# Designing a minibinder against a DUF600 protein

The target is a DUF600 domain-containing protein from Comamonadaceae.

Target sequence: MGHFDELLPQAGDLLTQVLRSALQEIQLPPQWSKLILIGEYDGCGGMGGFAFDAQGKAHAVAPRGGHTLELLEQLAQAMAQDSPTGSPWLACLLRLGSDGRFGAQFEYEDSQRWAITPANRAQRVAEFAAMPV

Starting binder sequence: VSEKDDKLIKKKLYKILKKRSKKKLDKASGKERKEILDAIQKLVDGYKLIEKKGNVVVVGVEGPPYAFRLKIKLN

All structures and binding effects described here are computed predictions, not laboratory measurements.

## The periphery and the pairing strand

Trial 1. How does the binder fare with K31E + E62G against the reference, meaning the best design so far, here the starting one?

Result: It is predicted to fare about equally, and neither substitution is kept. Positions 31 (helix 2) and 62 (strand 2) make no lasting target contact before or after. Elsewhere, binder K71 gains contact with target L69, while binder A39 and L43 lose their packing against target P118.

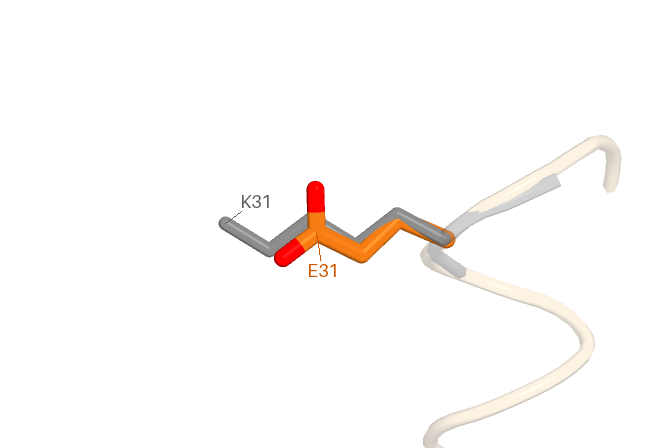
K31E, with the old binder laid onto the new pose, the old side chain gray and the new one orange; target residues, blue in close-ups, are too distant to appear. Each close-up shows one of several predicted models, with close polar atoms joined by dashes; some don't hold up in repeat predictions, and the text doesn't count them.

Trial 2. Does F68N + R69M raise, lower or preserve binding?

Result: It lowers predicted binding. In strand 3, binder F68 rests against target E40, G46, M47 and G48, whereas N68 only grazes the surface. Binder M69 keeps the backbone hydrogen bond with target M47 but loses arginine's bond to the target P63 backbone. A small polar residue probably covers this glycine-rich patch poorly, though the two effects are not separated.

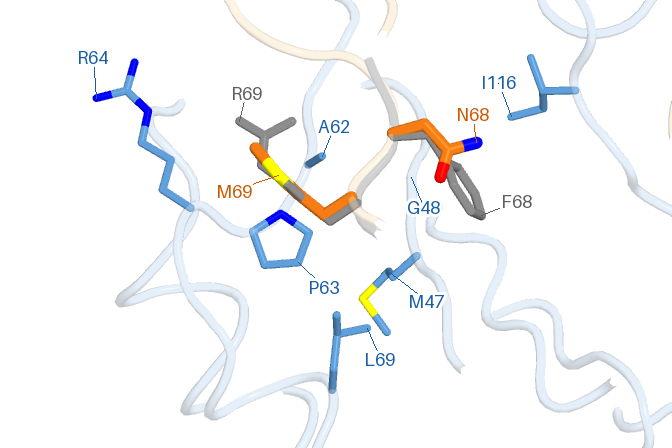
F68N + R69M near target M47, G48, A62 and P63.

Trial 3. What would you anticipate from K53M + F68W?

Result: A large decline in predicted binding. Binder K53, in strand 1, only brushes target E70 in the reference. Tryptophan may be too bulky for the site of binder F68, but the variant cannot be placed reliably, so its contacts are unknown.

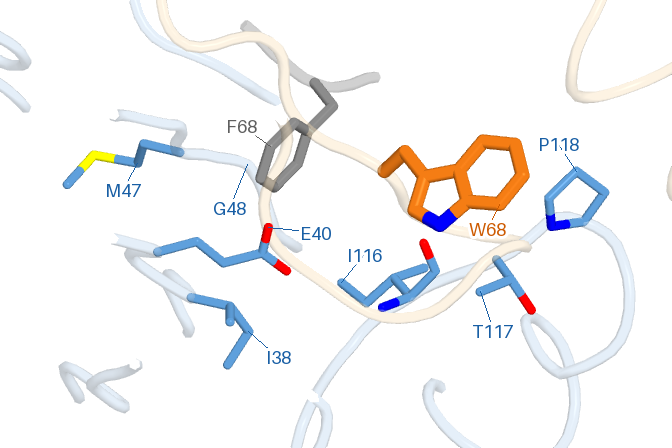
F68W laid onto the earlier design's pose, near target I38, E40, M47 and I116.

## Helix 1 and strand 3

Trial 4. What does R20Y + I36P do to the strength of the complex?

Result: It is predicted to weaken it greatly, leaving no dependable pose. The binder gives up R20 in helix 1, which forms a salt bridge with target E40 and a hydrogen bond to the target I116 backbone. Binder I36 hardly reaches target A119, but proline there could distort helix 2.

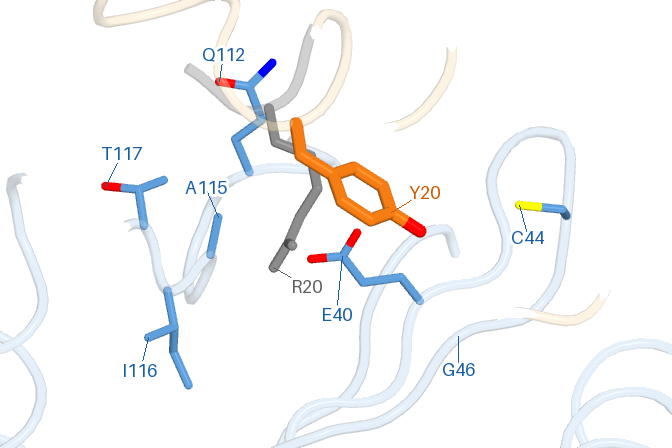
R20Y near target E40, Q112 and I116.

Trial 5. True or false: with A67M + K71H, does binding stay level with the reference?

Result: False; predicted binding is far poorer. In the reference's strand 3, A67 fits against target A60 and V61, while K71 pairs backbones with target G45 and forms a salt bridge with target E73. Methionine may crowd the alanine site, but the new pose is too uncertain to tell.

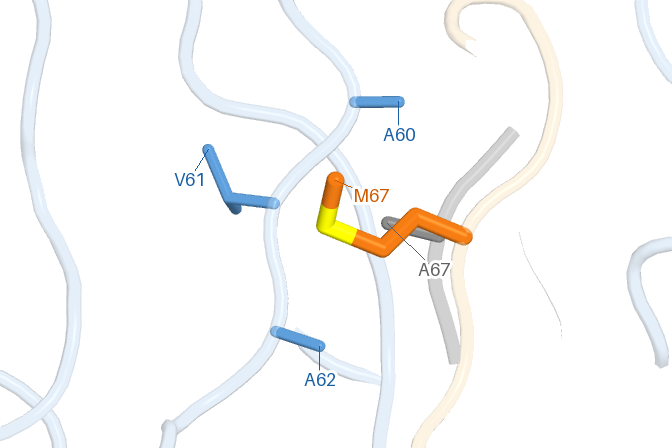
A67M beside target A60, V61 and A62.

Trial 6. How does R20S + E51Y fare against the reference?

Result: It is predicted to fare worse. Serine cannot reproduce binder R20's salt bridge, while E51Y, in strand 1, removes a negative charge near target E70. Without a trustworthy pose, the cause remains open.

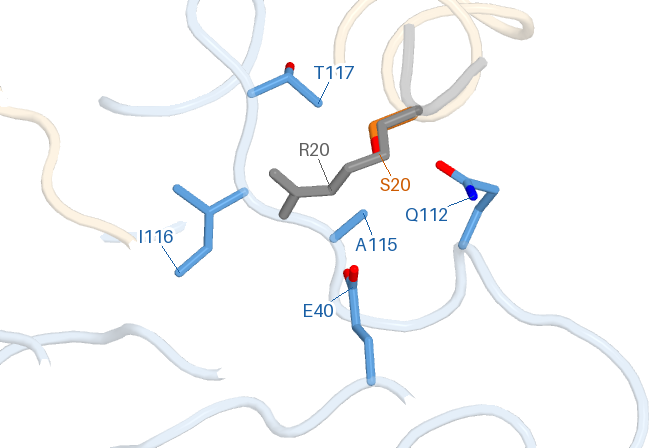
R20S near target E40, A115 and I116.

Trial 7. Does K24E + L70V raise, lower or preserve binding?

Result: It raises predicted binding greatly, and this variant becomes the reference. In helix 1, E24 keeps lysine's contact with target A119 and adds a hydrogen bond to target N120. In strand 3, V70 settles against target G46, which leucine only skimmed. Binder K23 also gains packing against target Q112. Both the added bond and valine's preference for strands may help.

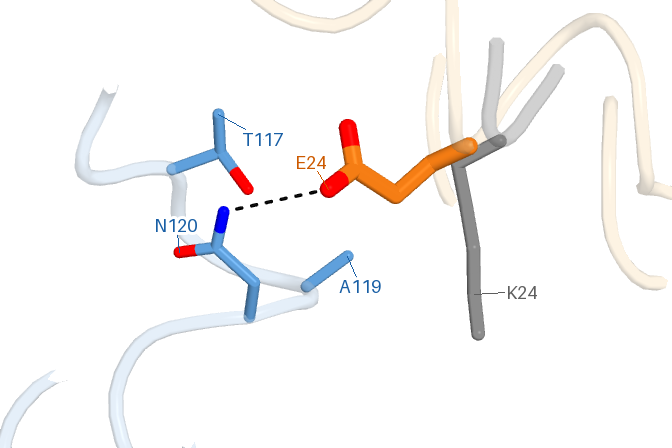
K24E beside target T117, A119 and N120.

Trial 8. What would you anticipate from R20F + F68M?

Result: A decline in predicted binding. Binder F20 touches target E40 but lacks arginine's salt bridge and hydrogen bond. Binder M68 makes only glancing contact with target G46 and M47, suggesting that a flexible chain covers them less well than a flat ring.

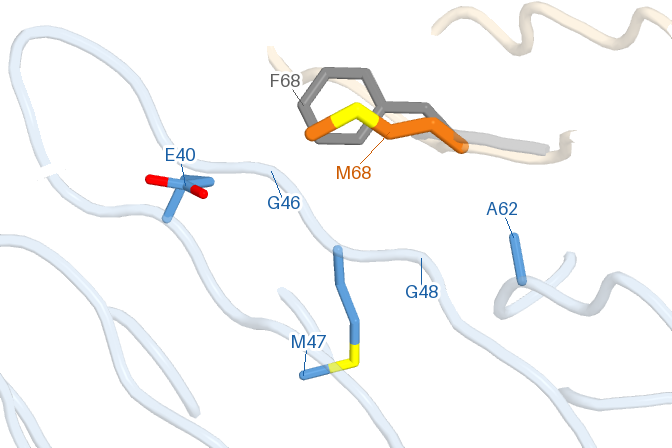
F68M near target E40, G46, M47 and G48.

## Along strand 3 and its flanks

Trial 9. What does A39I + K71W do to the strength of the complex?

Result: It weakens the modelled complex greatly. In helix 2, I39 packs against target P118, which alanine scarcely reached. Binder W71 keeps the backbone bond to target G45 but trades the salt bridge with target E73 for packing against target L69 and E70. Binder I50, V58 and R69 each lose packing, so the large ring may displace its neighbours.

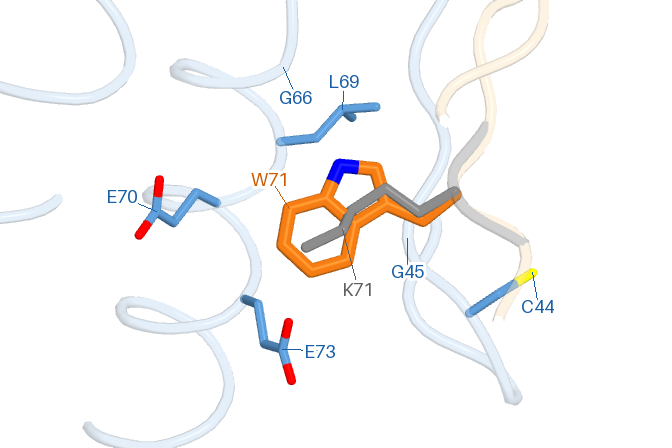
K71W near target G45, L69, E70 and E73.

Trial 10. True or false: with E62I + K71Q, does binding stay level with the reference?

Result: False; the variant is expected to bind less well. Binder position 62 still has no lasting contact. Q71 loses both the backbone bond to target G45 and the salt bridge with target E73, making it the likelier cause.

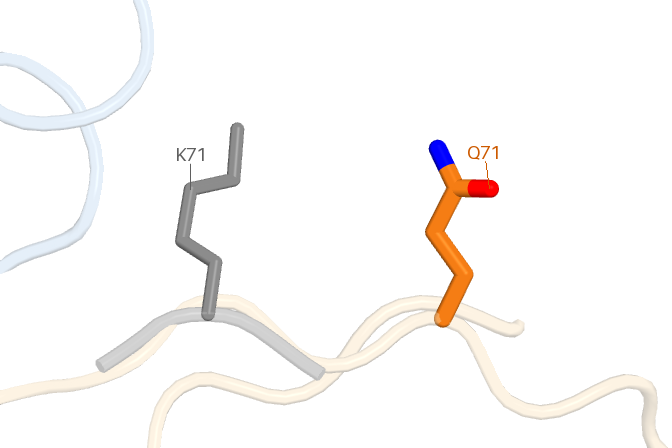
K71Q, with the old binder laid onto the new pose and no target residue near enough to draw.

Trial 11. How does Y66R + R69K fare against the reference?

Result: It is predicted to fare about equally and is not kept. In strand 3, R66 retains tyrosine's hydrogen bond to the target I116 backbone but loses its packing. The pose shifts, and binder K69 bonds with target G45 and E73 instead of M47 and P63. The new contacts may offset the lost ones.

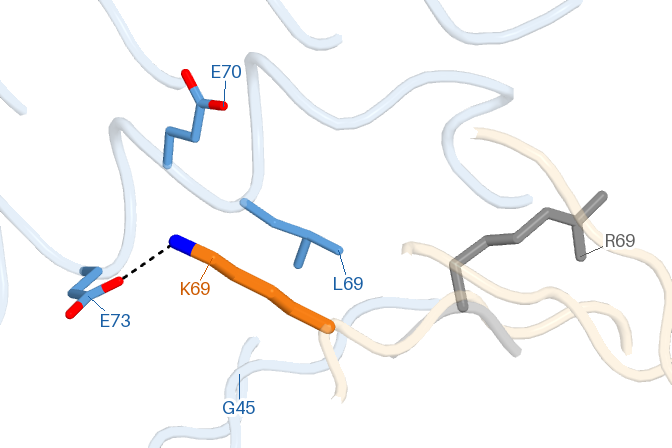
R69K, with the old binder laid onto the new pose, near target G45, L69, E70 and E73.

Trial 12. Does E24N + Y66F raise, lower or preserve binding?

Result: It roughly preserves predicted binding, and the reference stands. Binder N24 still touches target A119 and hydrogen bonds to target T117 in place of N120. Binder F66 stays against target I116 and T117 without tyrosine's hydrogen bond, suggesting that the hydroxyl is dispensable.

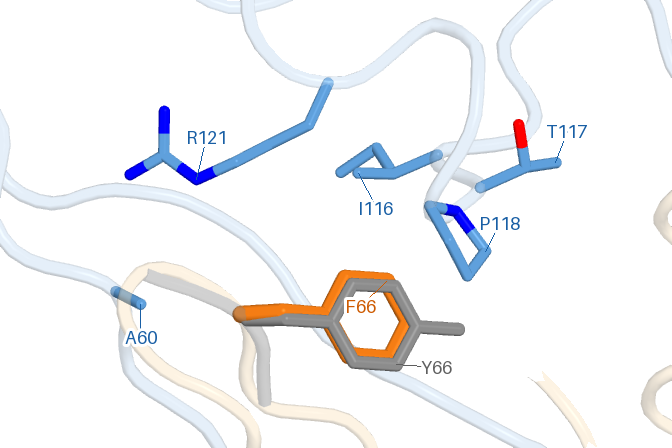
Y66F near target I116, T117 and P118.

Trial 13. What would you anticipate from R20D + K71M?

Result: An improvement in predicted binding, and both substitutions join the reference. Binder M71 gives up the salt bridge but keeps the backbone bond to target G45 and lies along target L69, E70 and E73. Binder D20 loses arginine's bonds and puts a like charge near target E40, which does not explain a gain. Methionine's flexible, nonpolar packing may outweigh that cost.

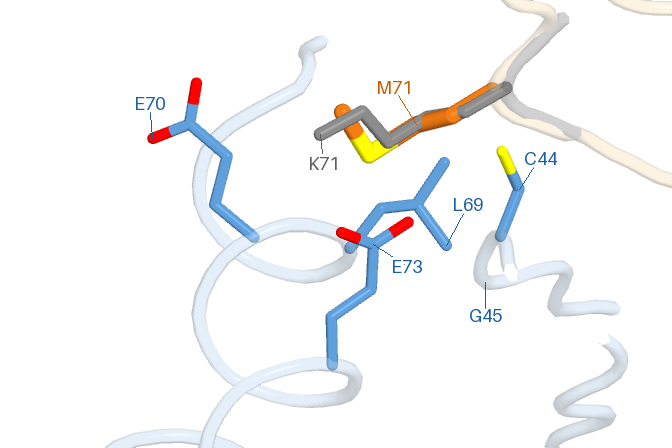
K71M near target G45, L69, E70 and E73.

## The binder loop and nearby contacts

Trial 14. What does S21H + P64M do to the strength of the complex?

Result: It is predicted to weaken it greatly. In helix 1, H21 packs against target T117, which serine only brushed. In the loop, M64 loses proline's faint contact with target R121. Despite new bonds elsewhere, binder E24 loses its bond to target N120, and binder L43 leaves target P118. Added bulk in the helix or a looser loop could be responsible.

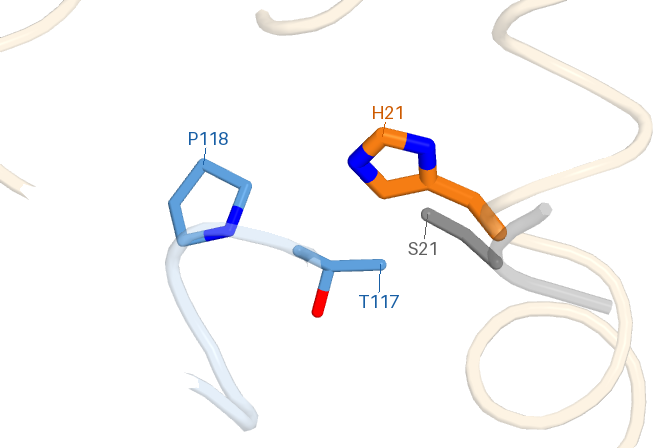
S21H beside target T117 and P118.

Trial 15. True or false: with K22S + A67E, does binding stay level with the reference?

Result: False; predicted binding is weaker. In helix 1, S22 loses a backbone hydrogen bond with target Q112. Binder E67 still meets target A60 and V61, but its charge probably suits these nonpolar residues poorly. Binder M71 also loses contact with target E73.

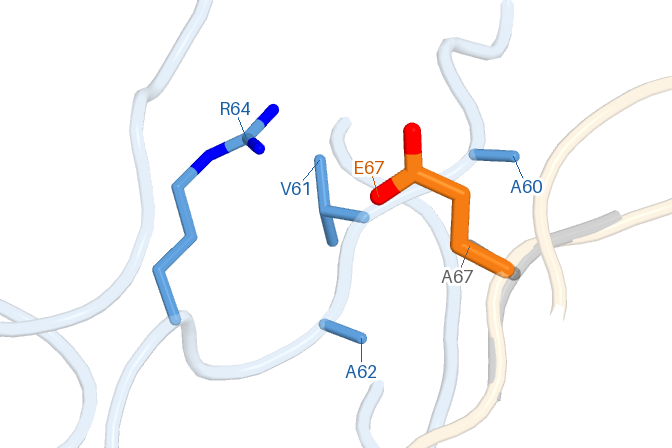
A67E near target A60, V61, A62 and R64.

Trial 16. How does P65D + R69A fare against the reference?

Result: It is predicted to fare better and becomes the reference. In the loop, D65 rests against target R121 as proline did; the opposite charges may help, although no salt bridge appears. Binder A69 sheds arginine's contacts with target A62 and P63 but keeps the backbone bond to target M47. Binder I50 gains packing against target R64, and binder P64 gains a backbone hydrogen bond to target R121.

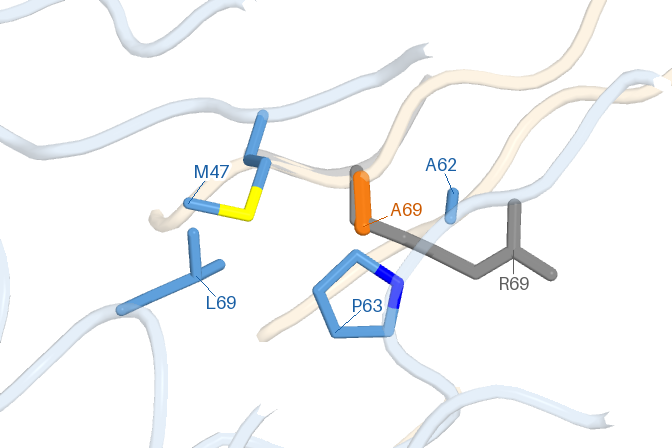
R69A near target M47, A62, P63 and L69.

## What this target wants from a binder

The best design carries R20D + K24E + P65D + R69A + L70V + K71M. It has a confidently modelled interface and is predicted to bind far better than the start.

Final sequence: VSEKDDKLIKKKLYKILKKDSKKELDKASGKERKEILDAIQKLVDGYKLIEKKGNVVVVGVEGPDYAFAVMIKLN

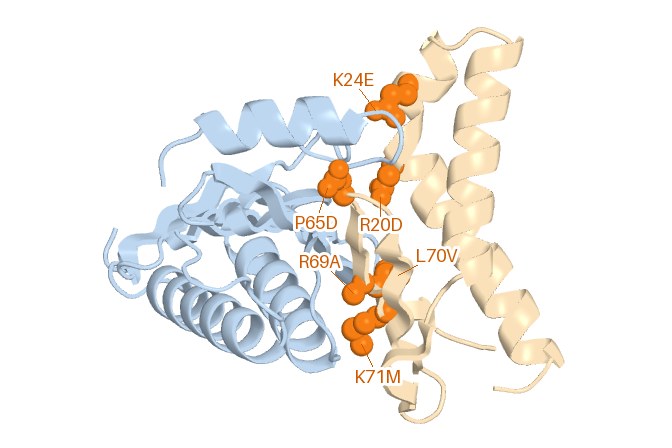
The whole final complex, with the target pale blue, the binder pale orange and side chains that differ from the start as orange spheres.

Because substitutions come in pairs, preferences at single positions are inferences. The predictions favor a binder strand whose backbone pairs with target M47 and G45 through positions 69 and 71. Along it, they favor alanine at 67, phenylalanine at 68, valine at 70 and methionine at 71. Alanine suffices at 69, and tyrosine or phenylalanine serves at 66.

Around that strand, they favor a hydrogen-bonding glutamate or asparagine at binder position 24, and proline at 64 with aspartate at 65 beside target R121. Binder K19 and K23 supply salt bridges to target D42 and D110, whereas the bridge from position 20 to target E40 appears dispensable.

The predictions argue against larger or charged residues at binder position 67, replacing F68, and histidine, tryptophan or glutamine at 71. Proline within helix 2 and the pair S21H + P64M also look best avoided.